Client: The target is the bacterial 2-oxoglutarate ferredoxin oxidoreductase subunit delta: MPKAVVLEKYCKSCRLCVDICPQKIMDISTRSNEKGYFVAACIDQEKCTGCTLCATVCPDVAIEVYK

The starting antibody Fv, numbered sequentially along its heavy (HC) and light (LC) chains, is: VH: QVQLVQSGAEVKKPGSSVKVSCKASGGSLRRFSISWVRQAPGQGLEWMGWIIPIAGFANYAQKFQGRVIITADESSNTAYMELNSLKSEDTAVYYCAKRITPEDYDPDYYGGIPGLIWGQGTMVTVSS VL: DIVLTQTPLSLPVSLGDQASISCRSSQSLVHSNGRTALHWYLQKPGQSPKLLIYKVSNRLSGVPDRFSGSGSGTDFTLKISRVEAEDLGVYFCSQDYPGPNITFGAGTKLELK

Structure prediction before any mutation:
Amino acid sequence: MPKAVVLEKYCKSCRLCVDICPQKIMDISTRSNEKGYFVAACIDQEKCTGCTLCATVCPDVAIEVYK
Amino acid sequence: QVQLVQSGAEVKKPGSSVKVSCKASGGSLRRFSISWVRQAPGQGLEWMGWIIPIAGFANYAQKFQGRVIITADESSNTAYMELNSLKSEDTAVYYCAKRITPEDYDPDYYGGIPGLIWGQGTMVTVSS
Amino acid sequence: DIVLTQTPLSLPVSLGDQASISCRSSQSLVHSNGRTALHWYLQKPGQSPKLLIYKVSNRLSGVPDRFSGSGSGTDFTLKISRVEAEDLGVYFCSQDYPGPNITFGAGTKLELK
Repeated sequence: MPKAVVLEKYCKSCRLCVDICPQKIMDISTRSNEKGYFVAACIDQEKCTGCTLCATVCPDVAIEVYK
Repeated sequence: QVQLVQSGAEVKKPGSSVKVSCKASGGSLRRFSISWVRQAPGQGLEWMGWIIPIAGFANYAQKFQGRVIITADESSNTAYMELNSLKSEDTAVYYCAKRITPEDYDPDYYGGIPGLIWGQGTMVTVSS
Repeated sequence: DIVLTQTPLSLPVSLGDQASISCRSSQSLVHSNGRTALHWYLQKPGQSPKLLIYKVSNRLSGVPDRFSGSGSGTDFTLKISRVEAEDLGVYFCSQDYPGPNITFGAGTKLELK
């Protein structure tokens, strides 16, 4: 099953992954990292297609996609 | 603090093209998504499309597909909107707008505040 | 496409009145995670729109507490408990999630009687 994982310590809440996701399954969570940013997360892993667009747009290289 | 400063007003003839610039300061375009929205005199707001500059992805509203081109130049930190085959109905104020992030406001905007920060607008008048 | 319908289109008031503006969506704005991307903007003459309330009910920092947003699903309301002169202008609802496309209501002009 495809899976998108946000490496929470690197995320800076820019929302680009939310904007680009074709399945609309990325959102900013309520969890914050040590730097105070609320981190992005995949909110419905079953709908992930593994397209990698979220990882591609992340300027902080915070997203890993597994197929 | 992120600010978006747009190019000046333009007067155009029908059938010509216009290219409006939107220069960002206080942040890098690589971190933005940029939307373009227009407002005809006395009318509401009409979304035209958006771009994610870091990956070069742009999408357009169906109404403007084929007439609008949205681009970005990271070296000048500037986004552009070009509208072709202008008609008098294209007379409007054109806005660029950036999705709000925590970096745009005090850190207590955490939680992914959706919404837009707007440029000052560019009046485009199309008349014969 | 999602259509946002605002009512009324014009809302004449006296200063100190309570004002209520409705925004109705052609389809539910509730995302699968339960969040609703419905926002309110104020546009004053000659200015760009300014965000007031995001995600239905959250006031942006610096927005007075006389502004409140409520609603769910397809029906949303912006209320101003006591209208002040600085509140006059055109109010827009908008939605921009779950998709990249942004939709705006036609606007409600809040104006003095």

Consultant: Every structure and outcome here is a computed prediction, not a laboratory measurement.

Client: How does a round of LC serine 32 to proline, asparagine 33 to tyrosine and proline 100 to alanine compare with the start?

Consultant: It probably underperforms. LC Asn33 hydrogen-bonds to target Asp27, whereas tyrosine loses that bond and spreads along target Asp27 to Thr30. The pose shifts, and HC Arg31 loses its salt bridge to target Asp60. The bulky ring may be responsible, though either proline edit could reshape a loop.

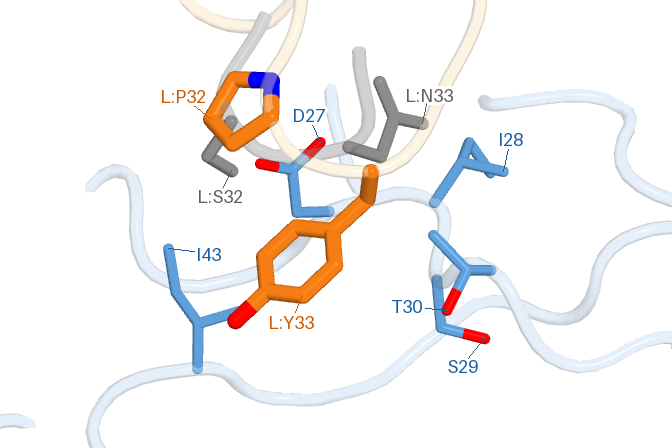
LC asparagine 33 to tyrosine and serine 32 to proline near target Asp27 and Ile43, with old side chains gray, new ones orange and target residues blue. Each close-up shows one of several predicted models, with close polar atoms joined by dashes; only those that persist from model to model count as bonds in the text.

Client: Will the target be bound less tightly after HC isoleucine 54 to leucine and isoleucine 100 to proline?

Consultant: Yes, less tightly, by prediction. HC Ile54 rests against target Val57 and Pro59, while leucine only grazes target Thr56 and Val57. This hydrophobic patch may need a particular shape, although the new proline could also distort its own loop.

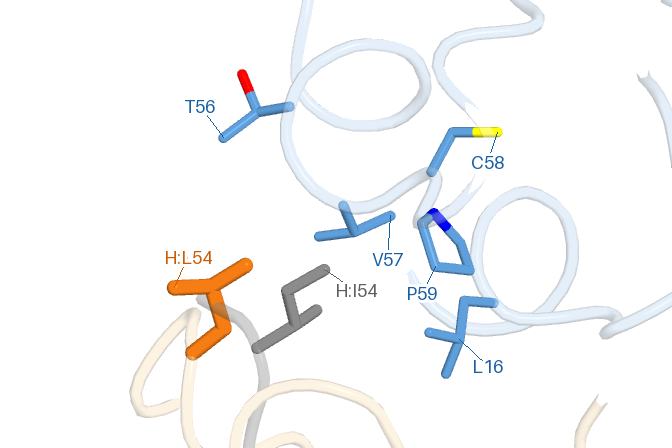
HC isoleucine 54 to leucine near target Val57 and Pro59.

Client: Would HC arginine 99 to glutamine, HC tyrosine 110 to aspartate and LC alanine 37 to tyrosine hurt how the binder sticks?

Consultant: Yes, they're predicted to hurt. HC Arg99 forms a salt bridge with target Asp19; neutral glutamine bonds to that residue's backbone instead. LC Tyr37 meets target Lys24, and the binder sits differently. Losing the charge pair is one plausible cause.

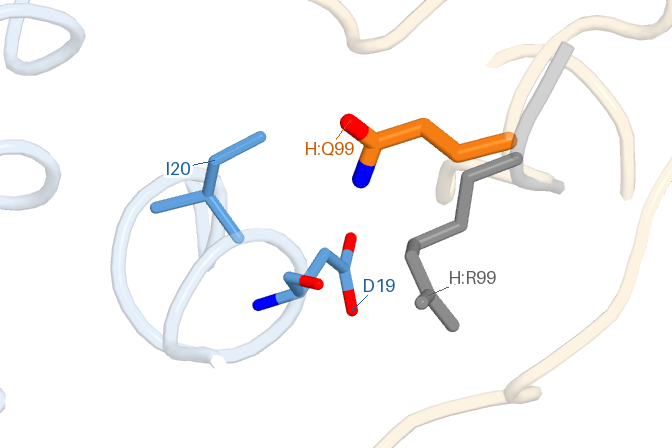
HC arginine 99 to glutamine near target Asp19 and Ile20.

Client: Is HC isoleucine 54 to alanine, with arginine 99 to leucine and glycine 111 to lysine, an upgrade or a downgrade?

Consultant: A predicted downgrade. Alanine seems too short to cover target Val57 and Pro59, leucine cannot pair with the charge of target Asp19, and lysine finds no stable partner. Their separate costs are unclear.

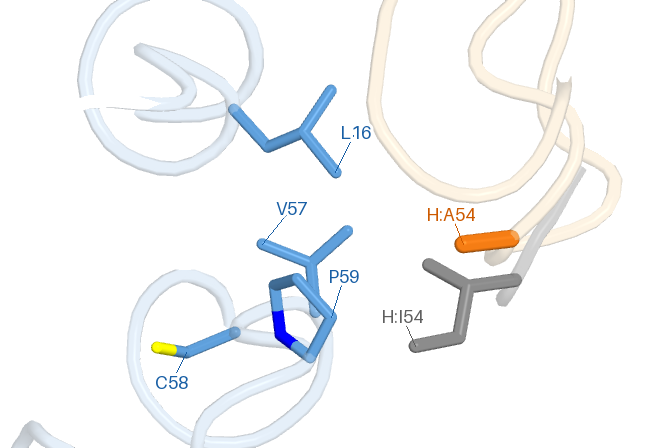
HC isoleucine 54 to alanine near target Leu16, Val57 and Pro59.

Client: What's the binding outcome of HC arginine 31 to lysine and phenylalanine 32 to tyrosine?

Consultant: A computed reduction. Lysine keeps the positive charge but lies against target Pro59 instead of bridging to Asp60, so arginine's reach and forked tip may matter. Either ring at HC 32 only brushes target Leu16.

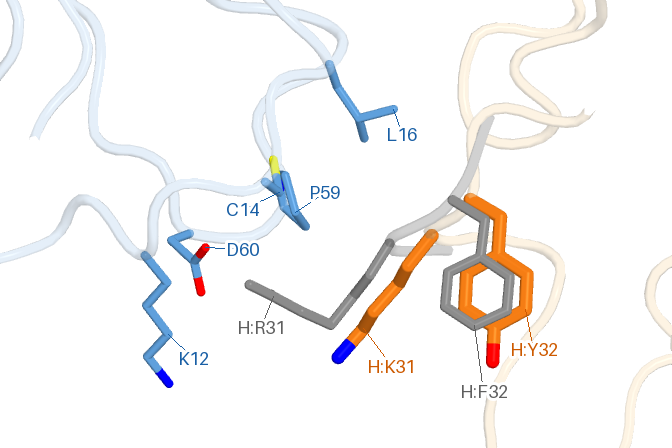
HC arginine 31 to lysine and phenylalanine 32 to tyrosine near target Leu16, Pro59 and Asp60.

Client: Are HC arginine 31 to tyrosine and serine 33 to lysine likely to hurt the interaction?

Consultant: Yes, they likely hurt it badly. No reliable pose emerges, so the new contacts are unknown. The original residues engage target Asp60 and Asp19 respectively. Tyrosine lacks the charge for a salt bridge, and lysine may be too long for serine's place.

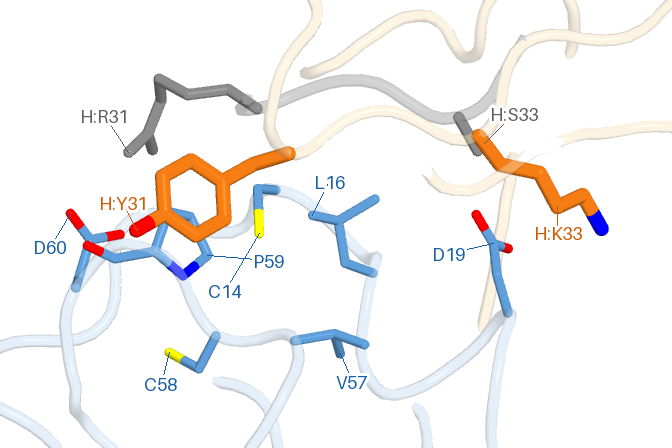
HC arginine 31 to tyrosine and serine 33 to lysine, overlaid on the earlier pose near target Asp19 and Asp60.

Client: How do HC arginine 31 to leucine and glycine 111 to threonine compare with the running best?

Consultant: They probably underperform it by a wide margin, and the binder cannot be placed with confidence. Again the partner of target Asp60 is gone. Threonine might also crowd a spot where glycine skims target Ile28 and Phe38.

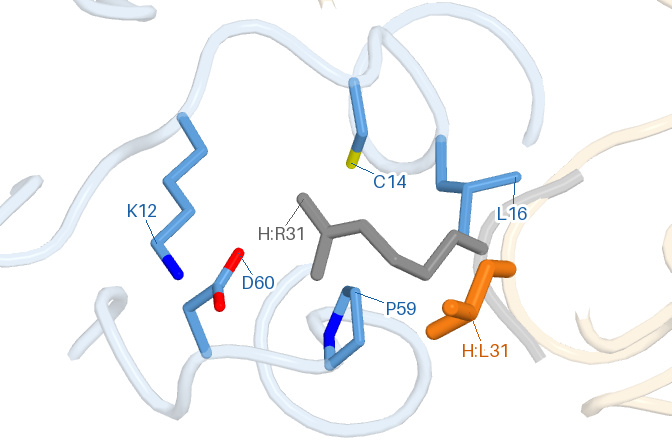
HC arginine 31 to leucine near target Pro59 and Asp60.

Client: Will binding be looser after HC proline 102 to asparagine and LC proline 98 to glutamate?

Consultant: Yes, it's expected to be far looser. The HC proline contacts target Ser13 and the LC proline target Lys24. Their rings may hold the loops in shape, but there is no dependable new pose to confirm that.

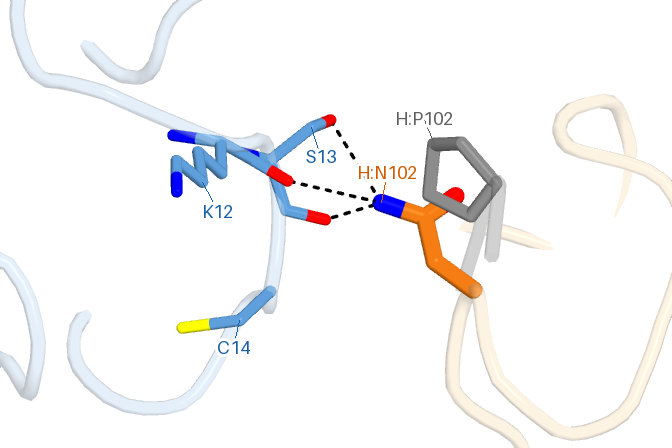
HC proline 102 to asparagine near target Lys12, Ser13 and Cys14.

Client: Would HC serine 33 to tryptophan and LC asparagine 33 to leucine hurt binding?

Consultant: Yes, they're predicted to hurt greatly, leaving the pose uncertain. Serine hydrogen-bonds to target Asp19 and asparagine to target Asp27. Hydrophobic replacements probably suit those acidic sites poorly. The start remains the running best.

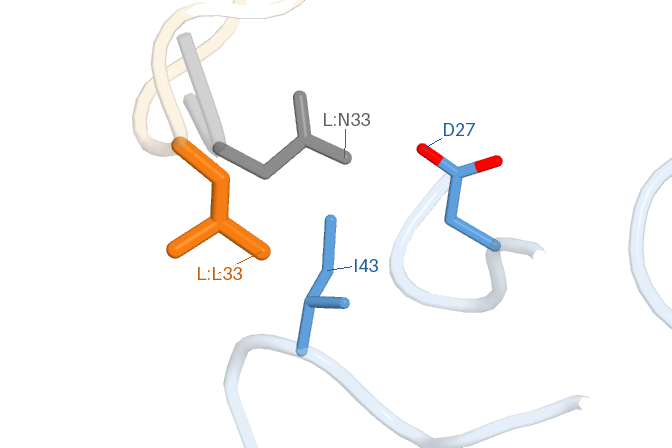
LC asparagine 33 to leucine, overlaid on the earlier pose near target Asp27 and Ile43.

Client: Is HC tyrosine 110 to leucine, with HC proline 114 to glycine and LC histidine 31 to arginine, an upgrade or a downgrade?

Consultant: A predicted upgrade, and all three carry forward. LC His31 touches target Ile43 and bonds to the backbone of target Lys24. Arginine instead forms a salt bridge with target Asp27, taking over from LC Arg35. HC Leu110 gains faint contact with target Ser13, Gly36 and Phe38. The new charge pairing may be better placed, but no edit is isolated.

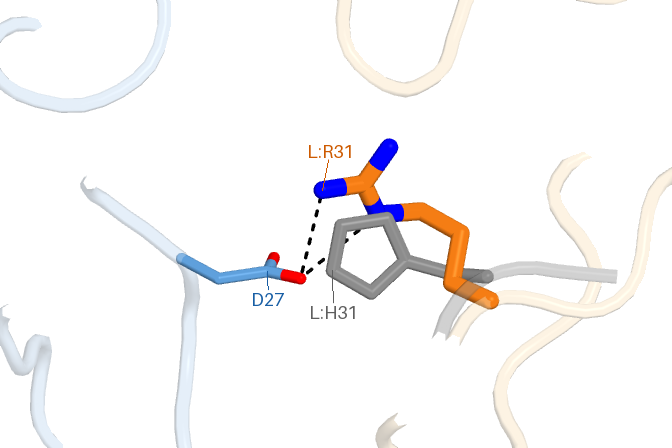
LC histidine 31 to arginine beside target Asp27.

Client: What's the outcome of HC glycine 114 to alanine, LC serine 32 to glutamate and LC proline 100 to asparagine?

Consultant: A reduction in modelled binding. Glutamate reaches target Ile43, while the other two positions lose light contacts with target Arg15 and Asp19. An acid may be unwelcome where serine sits near target Asp27, though the contacts give no clear explanation.

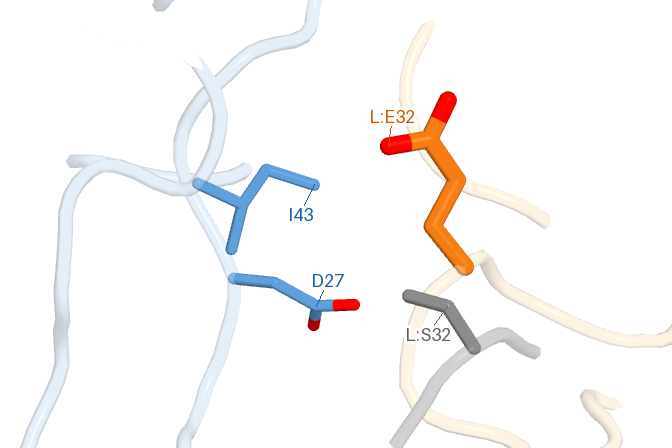
LC serine 32 to glutamate near target Asp27 and Ile43.

Client: Could you tell me whether HC glycine 111 to alanine, LC arginine 31 to glutamate and LC tyrosine 97 to valine hurt the interaction?

Consultant: Yes, they likely do. LC Glu31 pairs with target Arg15 but puts a negative charge beside target Asp27, formerly arginine's partner. Valine also gives up tyrosine's contact with both residues, including a hydrogen bond to Asp27. Both edits plausibly leave that acid less well satisfied.

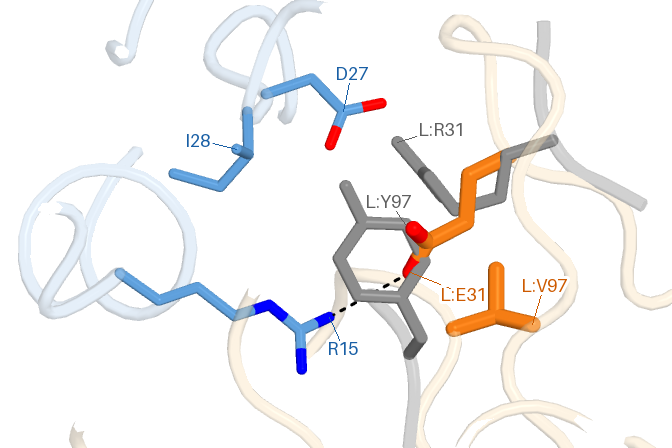
LC arginine 31 to glutamate and tyrosine 97 to valine near target Arg15 and Asp27.

Client: How do HC isoleucine 54 to threonine, HC proline 102 to glycine and LC aspartate 96 to leucine fare against the running best?

Consultant: They probably fall far short, with no trustworthy pose. Isoleucine covers target Val57 and Pro59, proline meets target Ser13 and Tyr37, and aspartate lies at the edge of target Arg15. Lost hydrophobic surface, a floppier loop and a missing charge could all contribute.

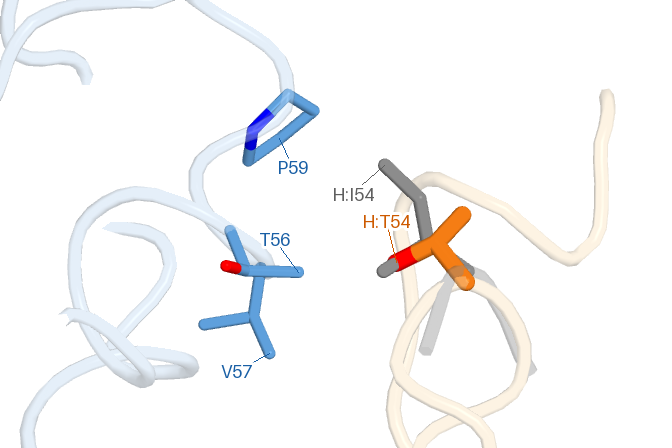
HC isoleucine 54 to threonine, overlaid on the earlier pose near target Val57 and Pro59.

Client: Will the target be held less tightly after LC arginine 35 to asparagine and asparagine 101 to proline?

Consultant: No, more tightly, by prediction, so both are kept. LC Arg35 bonds to the backbone of target Ile28 and Ser29; asparagine keeps the Ile28 bond and adds one to target Asp27. LC Arg31 also gains bonds to the backbone of target Lys24 and Met26. A smaller, neutral neighbour may let it settle, or the proline, which has no lasting target contact, may stiffen its loop.

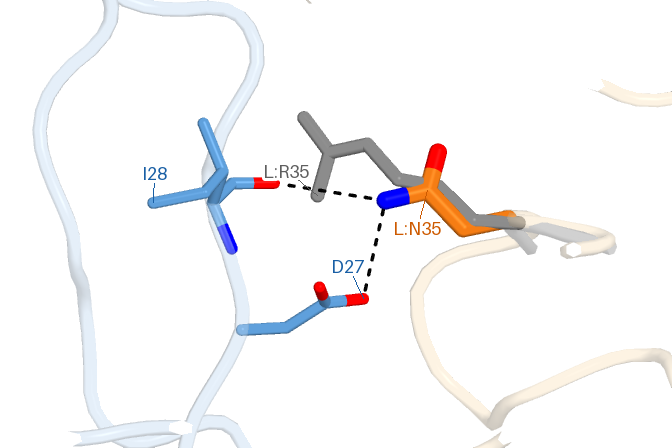
LC arginine 35 to asparagine near target Asp27 and Ile28.

Client: Would HC leucine 29 to isoleucine and aspartate 108 to lysine hurt binding?

Consultant: No, they're actually predicted to help, and both join the running best. Neither position holds a stable target contact before or after, and LC Asn35 loses its bond to target Ile28. The contacts don't explain this gain.

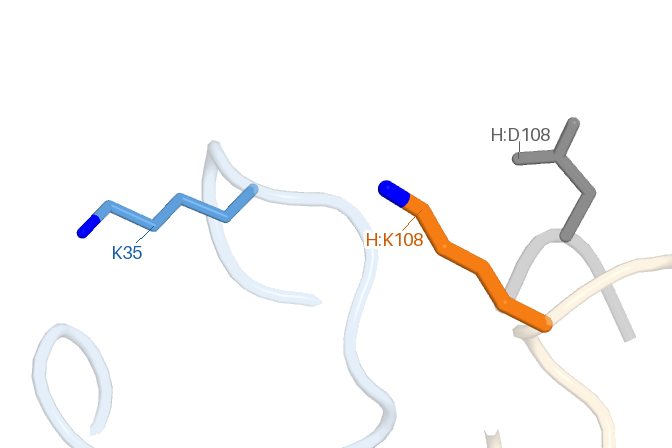
HC aspartate 108 to lysine, shown with target Lys35.

Client: Is HC isoleucine 52 to tyrosine with glycine 114 to tryptophan an upgrade or a downgrade?

Consultant: An expected downgrade. HC Ile52 nestles among target Leu16, Ile20 and Val57. Tyrosine adds bonds to the backbone of target Asp19 and Ile20 but leaves Val57. Tryptophan presses against target Arg15 and Ile28, while LC Pro100 loses its hold on target Asp19 and Lys24. The added bulk may disturb the fit despite the new contacts.

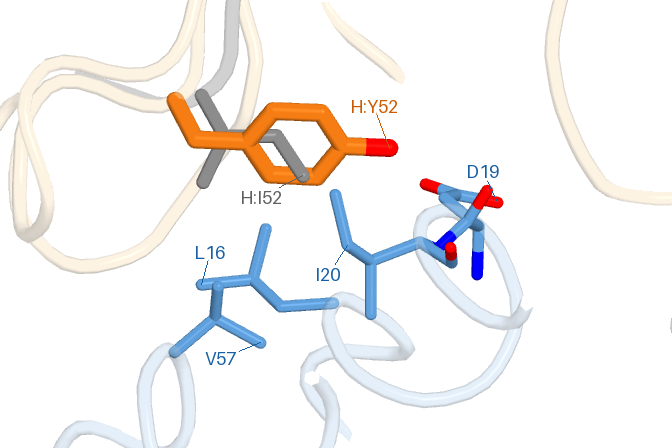
HC isoleucine 52 to tyrosine near target Leu16, Asp19, Ile20 and Val57.

Client: Which design is best overall?

Consultant: The one carrying HC Ile29, Lys108, Leu110 and Gly114 with LC Arg31, Asn35 and Pro101. It is predicted to bind far better than the start, with a confidently modelled interface: VH: QVQLVQSGAEVKKPGSSVKVSCKASGGSIRRFSISWVRQAPGQGLEWMGWIIPIAGFANYAQKFQGRVIITADESSNTAYMELNSLKSEDTAVYYCAKRITPEDYDPKYLGGIGGLIWGQGTMVTVSS VL: DIVLTQTPLSLPVSLGDQASISCRSSQSLVRSNGNTALHWYLQKPGQSPKLLIYKVSNRLSGVPDRFSGSGSGTDFTLKISRVEAEDLGVYFCSQDYPGPPITFGAGTKLELK

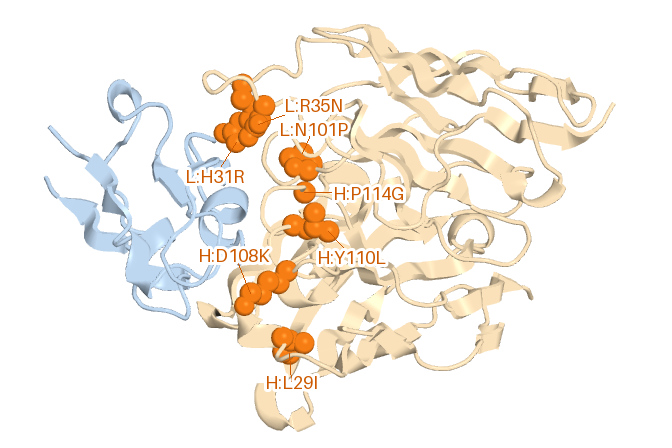
The whole final complex, with the target pale blue, the binder pale orange and side chains that differ from the start as orange spheres.

Client: What does this target want from a binder?

Consultant: The predictions favor positive or small polar partners for its aspartates: HC Arg31 for target Asp60, HC Ser33 and Arg99 for target Asp19, and LC Arg31, Asn33 and Asn35 for target Asp27. The target's hydrophobic patch of Leu16, Ile20, Val57 and Pro59 suits isoleucines at HC 52 and 54, supported by HC Trp50 and Phe57. Prolines at HC 102, LC 98 and LC 100 supply close loop contacts.

Because the edits come in groups, each preference is an inference. On that footing, the predictions favor keeping those arginines and prolines, and avoiding acids near target Asp27, hydrophobic replacements for the small hydrogen-bonding residues, and changes of size or shape at the two isoleucines.